Q: The target is ABC-three component system middle component 7, from Eubacteriales.

Target sequence: MKIPSKVISYKESSFSKYSGMLQLLLQREYTPLSLYDELKEMFNGINDYLDALDGLYALRAIEFDEERGVLTYVKGNL

Starting minibinder: SERAQYLLVRIRRGRPEAFEEALEYIEEAVRSGSESKETLKEYLEAVYNAAERFGISREFIDRVARVYEEVAA

A: Every structure here, and every gain, loss or lack of effect, is computed rather than measured.

Q: With the starting design as the reference, what does E42Q do to the binder?

A: It is predicted to be very damaging. E42, in the third helix, rests against target I46 and hydrogen-bonds through its backbone to target N47. Glutamine keeps the packing but loses the bond, and binder Y6 loses touch with target G69. Since the missing bond belongs to the backbone, the cause may be a shift in how the binder sits.

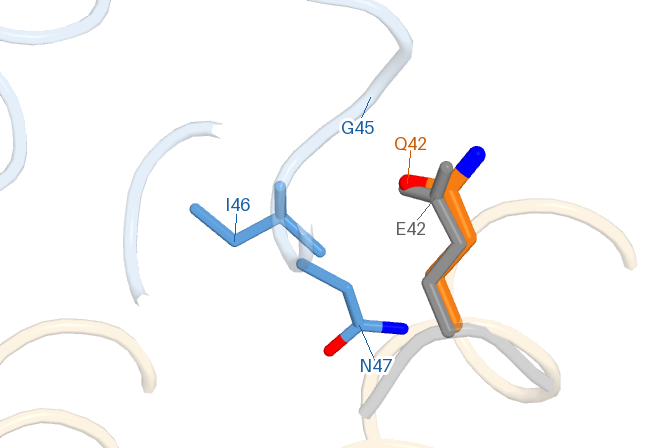
E42Q near target G45, I46 and N47, with the old side chain gray, the new one orange and target residues blue. In every panel, a dashed line is a polar contact in that particular model; the text counts only contacts that most of the models share.

Q: What about L8Y+E42W?

A: Predicted binding is far weaker. In the reference, first-helix L8 lies against target L50, and E42 against target I46. The candidate has no reliable binding position. Two bulky rings might crowd the interface, but their effects cannot be separated.

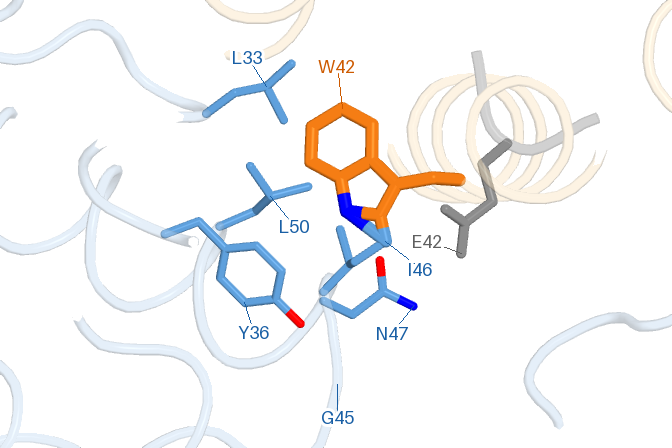
E42W with target Y36, I46, N47 and L50.

Q: How does R12Q+E45Q fare?

A: It ranks lower. R12, in the first helix, forms salt bridges with target D51 and D54. Glutamine still meets target L50 and D54 and adds a hydrogen bond to the L50 backbone, but has no charge to pair with the acids. Binder E2 also lets go of target T31 and L33, while binder position 45 only grazes target N47 either way. The lost salt bridges are a plausible cause.

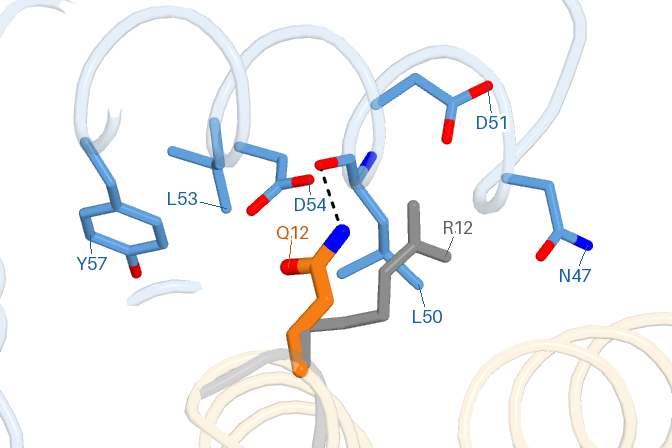
R12Q with target L50, D51 and D54.

Q: And Q5E+R15V?

A: The calculation strongly disfavors it, and finds no dependable pose. In the reference, first-helix Q5 sits against target P32, L33 and I46, while R15, in the following loop, makes a salt bridge with target E66. The pair puts a charge beside a nonpolar patch and removes a charge partner, and either could hurt.

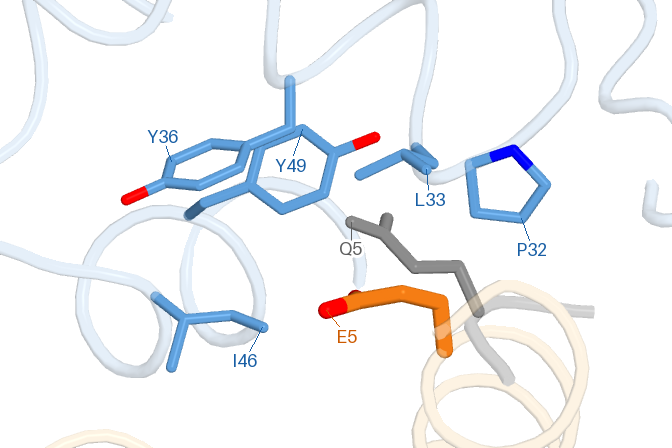
Q5E with target P32, L33, Y36, I46 and Y49.

Q: What happens with Q5M?

A: This mutation is expected to enhance affinity, and the candidate becomes the reference. Methionine keeps glutamine's contacts with target P32, L33 and I46 and also reaches Y36 and Y49. A flexible, nonpolar side chain probably suits this hydrophobic pocket better than an amide does. Binder E42 gains a hydrogen bond to the backbone of target I46, and binder Y43 now leans on I46, though binder E2 stops packing against target T31.

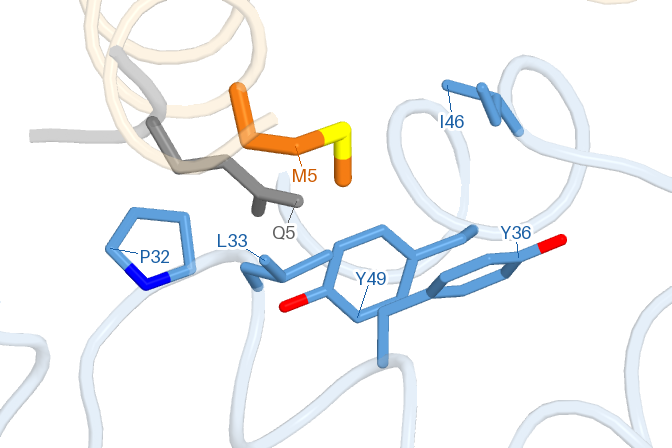
Q5M with target P32, L33, Y36, I46 and Y49.

Q: How does Y6K+E42N compare with that reference?

A: Predicted binding is weaker. Lysine, in the first helix, keeps tyrosine's contacts with target F64 and G69 and adds P32, but loses the hydrogen bond to the backbone of target E66. Asparagine still touches target I46 but lacks E42's hydrogen bonds to I46 and N47, perhaps because it is shorter. Either mutation could account for the drop.

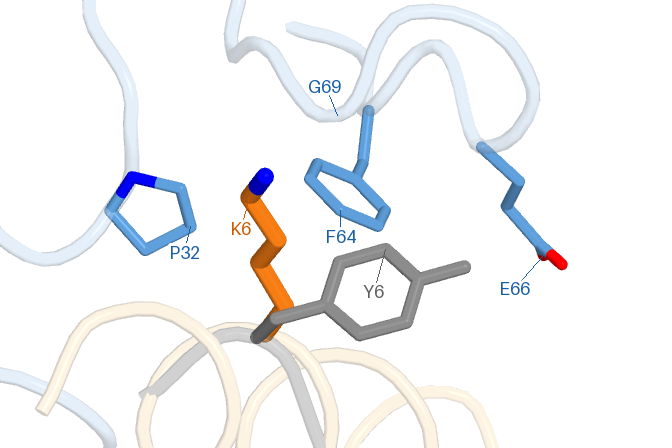
Y6K with target P32, F64, E66 and G69.

Q: What does E42Q do with M5 in place?

A: Here it is predicted to be tolerated, and the reference stays. Glutamine retains the packing on target I46, the hydrogen bond to that residue's backbone and its own backbone bond to target N47. The negative charge therefore looks dispensable in this setting. Possibly M5 steadies a pose that was easily disturbed in the starting design.

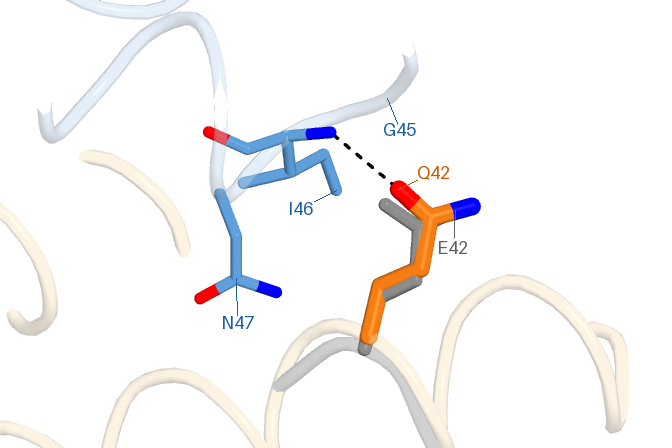
E42Q with target G45, I46 and N47.

Q: What is the result of M5R+E69D?

A: It ranks far lower, with no trustworthy pose. Binder E69, in the fourth helix, has no lasting contact with the target, whereas M5 occupies the hydrophobic pocket. The cost of burying arginine's charge is the likelier explanation, although an effect of D69 on the binder's fold cannot be excluded.

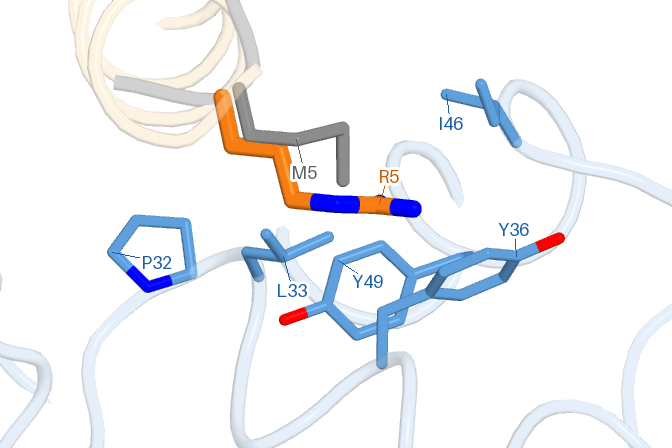
M5R, laid onto the earlier design's pose, with target P32, L33, Y36, I46 and Y49.

Q: And M5F+K41L?

A: The pair is predicted to be advantageous, so both mutations pass into the reference. Phenylalanine meets the same target residues as methionine: P32, L33, Y36, I46 and Y49. Its broad, rigid ring may fill the space more snugly. Binder E2 also regains its packing on target T31. Third-helix position 41 makes no persistent target contact with either side chain, but leucine could act through the fold, so the credit cannot go to F5 alone.

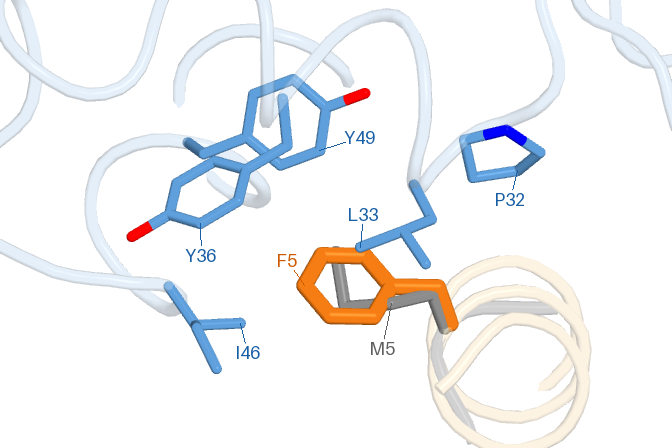
M5F with target P32, L33, Y36, I46 and Y49.

Q: Where does S32T+E42Q stand?

A: It ranks about level with the reference and is not carried forward. Binder position 32, in the second helix, stays clear of the target. Q42 again keeps all of glutamate's contacts with target I46 and N47, consistent with glutamine serving equally well once the pocket holds a nonpolar residue.

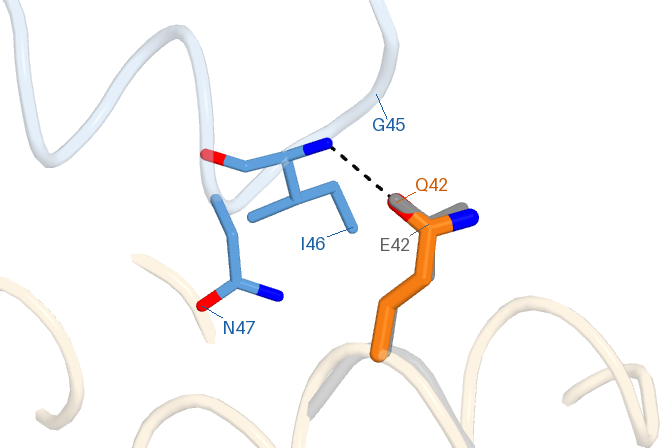
E42Q with target G45, I46 and N47.

Q: What does F5D+R12H do?

A: It is expected to reduce affinity sharply, and the binder has no well-defined placement. Aspartate puts a short, charged side chain where a ring filled the pocket. Histidine, shorter than arginine and mostly neutral, is a poor partner for target D51 and D54. Both are plausible liabilities, and neither is isolated.

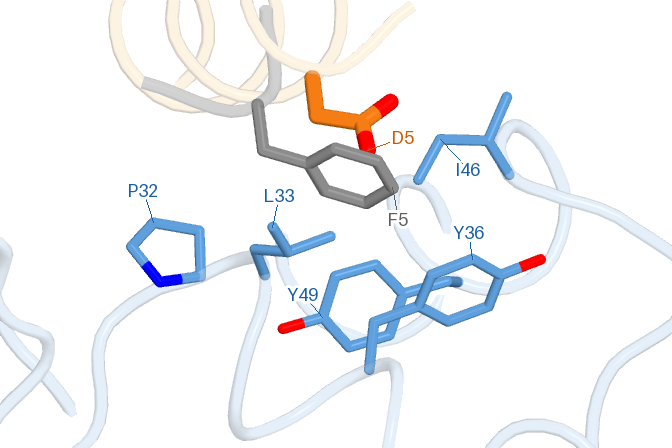
F5D with target P32, L33, Y36, I46 and Y49.

Q: How about E2N+E42T?

A: The calculation disfavors it. E2, at the start of the first helix, hydrogen-bonds to target T31 and packs against T31 and L33; asparagine keeps only L33. Threonine at 42 touches target I46 but loses the hydrogen bonds to I46 and N47, and binder E45 comes away from N47. Both replacements are shorter, so lost reach at either site may be responsible.

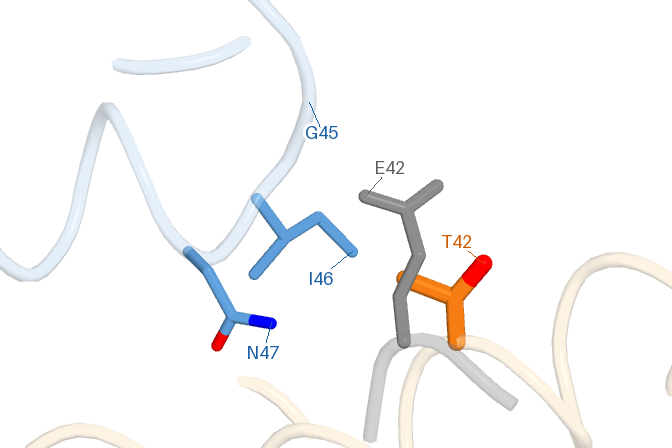
E42T with target G45, I46 and N47.

Q: What comes of Y6F+R13W?

A: Predicted binding is much weaker. Phenylalanine keeps tyrosine's packing on target F64, E66 and G69 but lacks the hydroxyl for bonding to the E66 backbone. First-helix R13 lies against target Y57 and forms a salt bridge with E63. Tryptophan gives up that bridge, spreads over target L53, Y57, I62, E63, F64 and L71, and hydrogen-bonds to D54. The wider contact does not rescue the pair, perhaps because the lost polar interactions matter more or the ring fits with strain.

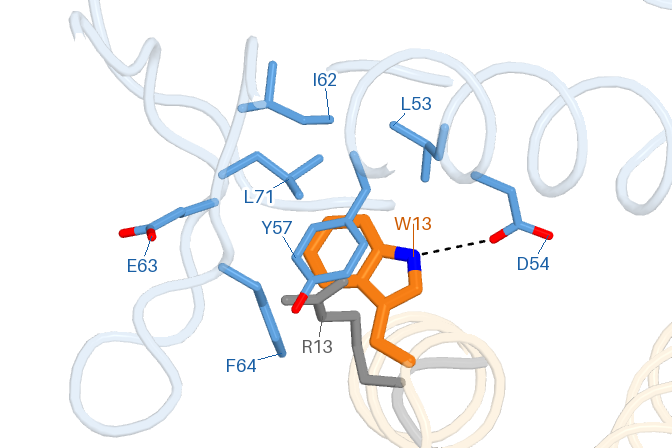
R13W with target L53, D54, Y57, E63 and F64.

Q: And Y6H by itself?

A: It is predicted to be tolerated, leaving the reference as it is. Histidine touches only target F64, giving up the packing on E66 and G69 and the hydrogen bond to E66. Binder E2 also loses its packing on target T31. Tyrosine's bond thus seems dispensable, which points toward R13W as the larger problem in the previous candidate.

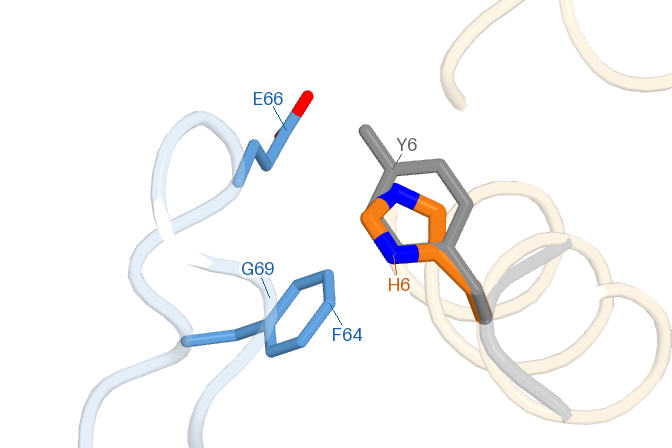
Y6H with target F64, E66 and G69.

Q: What is the effect of R12K?

A: This mutation is expected to reduce affinity. Lysine preserves the salt bridges with target D51 and D54 and the contact with L50, but no longer packs against D54. Positive charge alone appears insufficient. Arginine's longer reach and flat guanidinium group may fit this stretch of the target's helix better.

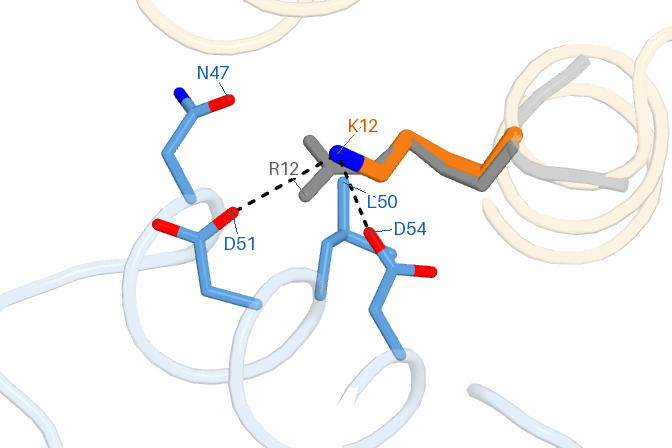
R12K with target N47, L50, D51 and D54.

Q: How does A46R rank?

A: Lower than the reference. Binder A46, in the third helix, hydrogen-bonds to target N47 through its backbone. Arginine both packs against and hydrogen-bonds to N47, and binder R12 gains a bond to it too. However, binder L8 leaves target L50, E42 loses its bond to the backbone of target I46, and E2 stops packing on target T31. The larger side chain may nudge the binder out of its better seating.

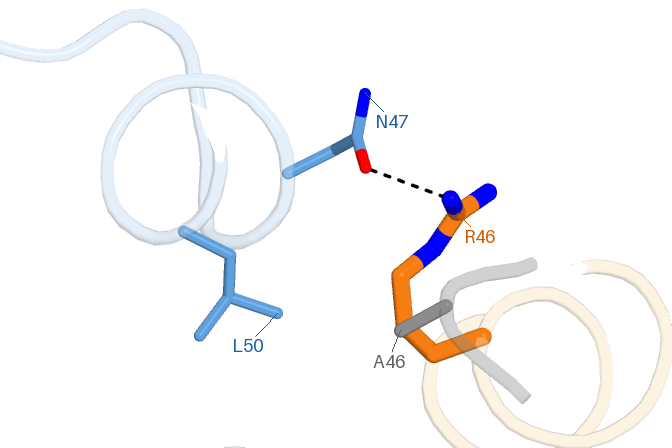
A46R with target N47 and L50.

Q: What does S1A change?

A: Predicted binding is essentially unchanged, and the mutation is not kept. The binder's first residue only brushes target L33, as either serine or alanine, so the hydroxyl probably contributes little.

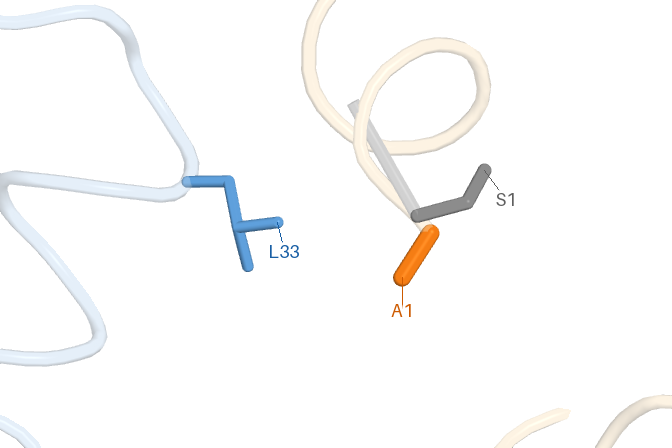
S1A with target L33.

Q: And Y6G?

A: The calculation is indifferent to it, and the reference stands. Glycine gives up tyrosine's packing on target F64, E66 and G69 and its hydrogen bond, leaving only faint contact with P32 and F64. The contacts do not explain why this costs so little, but along with Y6H it suggests that position 6 carries little of the interface.

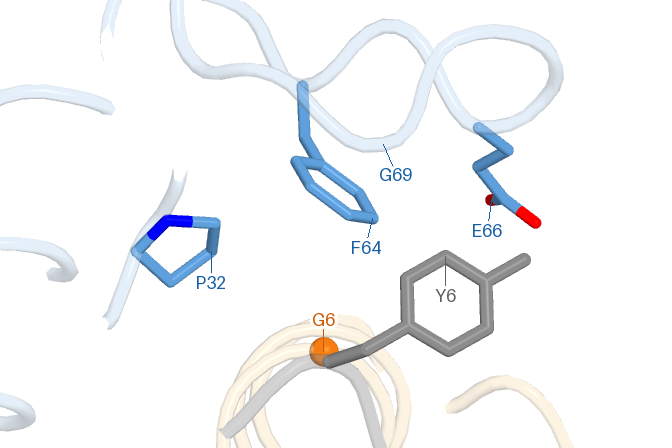
Y6G with target P32, F64, E66 and G69.

Q: How does V9L fare?

A: It ranks about the same and is not adopted. First-helix V9 sits against target P32 and F64, and leucine extends this to L53 and L71. There appears to be room for a larger nonpolar side chain, but the added contact brings no clear predicted gain.

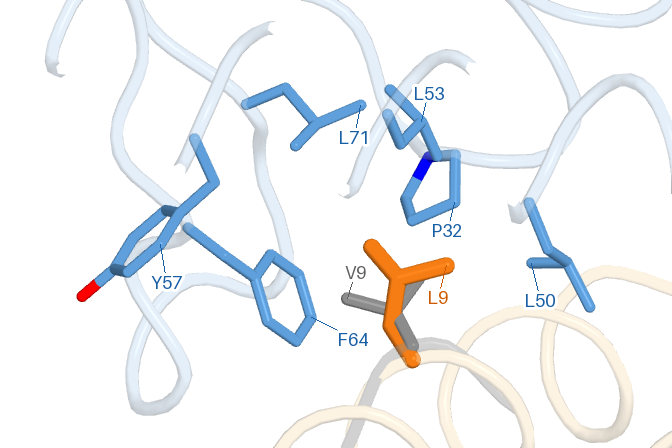
V9L with target P32, L53, F64 and L71.

Q: Which design is best overall?

A: The one obtained through Q5M and then M5F+K41L. It differs from the start by Q5F+K41L, ranks far higher and has a confidently predicted interface.

Final sequence: SERAFYLLVRIRRGRPEAFEEALEYIEEAVRSGSESKETLLEYLEAVYNAAERFGISREFIDRVARVYEEVAA

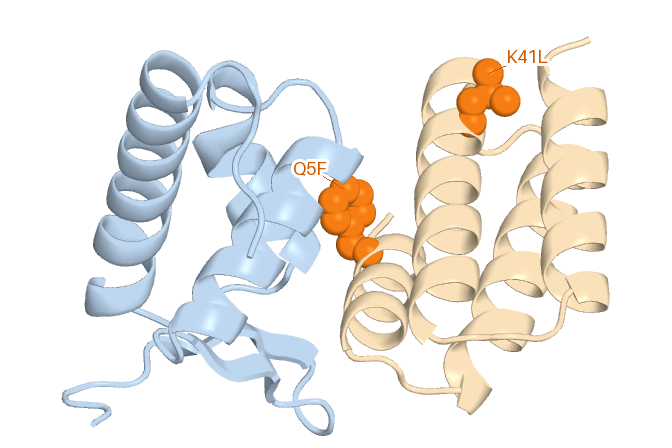
The final complex, with the target pale blue, the binder pale orange and the side chains that differ from the start as orange spheres.

Q: What does this target want from a binder?

A: The predictions favor a first helix that places a large nonpolar side chain at position 5, in the pocket of target P32, L33, Y36, I46 and Y49. Methionine is favored over glutamine, and phenylalanine, paired with L41, ranks higher still. Every candidate with a charge at position 5 ranks far lower, though each carries a second mutation. Nearby, binder L8 covers target L50, and either valine or leucine at 9 meets target P32 and F64.

Further along, the modelled interface pairs arginines with the target's acids: R12 and R53 with D54, R12 also with D51, R13 with E63, and R10 and R15 with E66. The evidence is clearest at 12, where even lysine is disfavored.

On the third helix, the calculation favors glutamate at 42, or glutamine once the pocket is filled, to hold target I46 and N47, and prefers alanine to arginine at 46. Positions 1 and 6 look permissive. The predictions argue against charge in the pocket and, less directly, against shorter side chains at 2 and 42 or bulky rings at 8, 13 and 42. They also caution against trading established interactions for a larger contact area.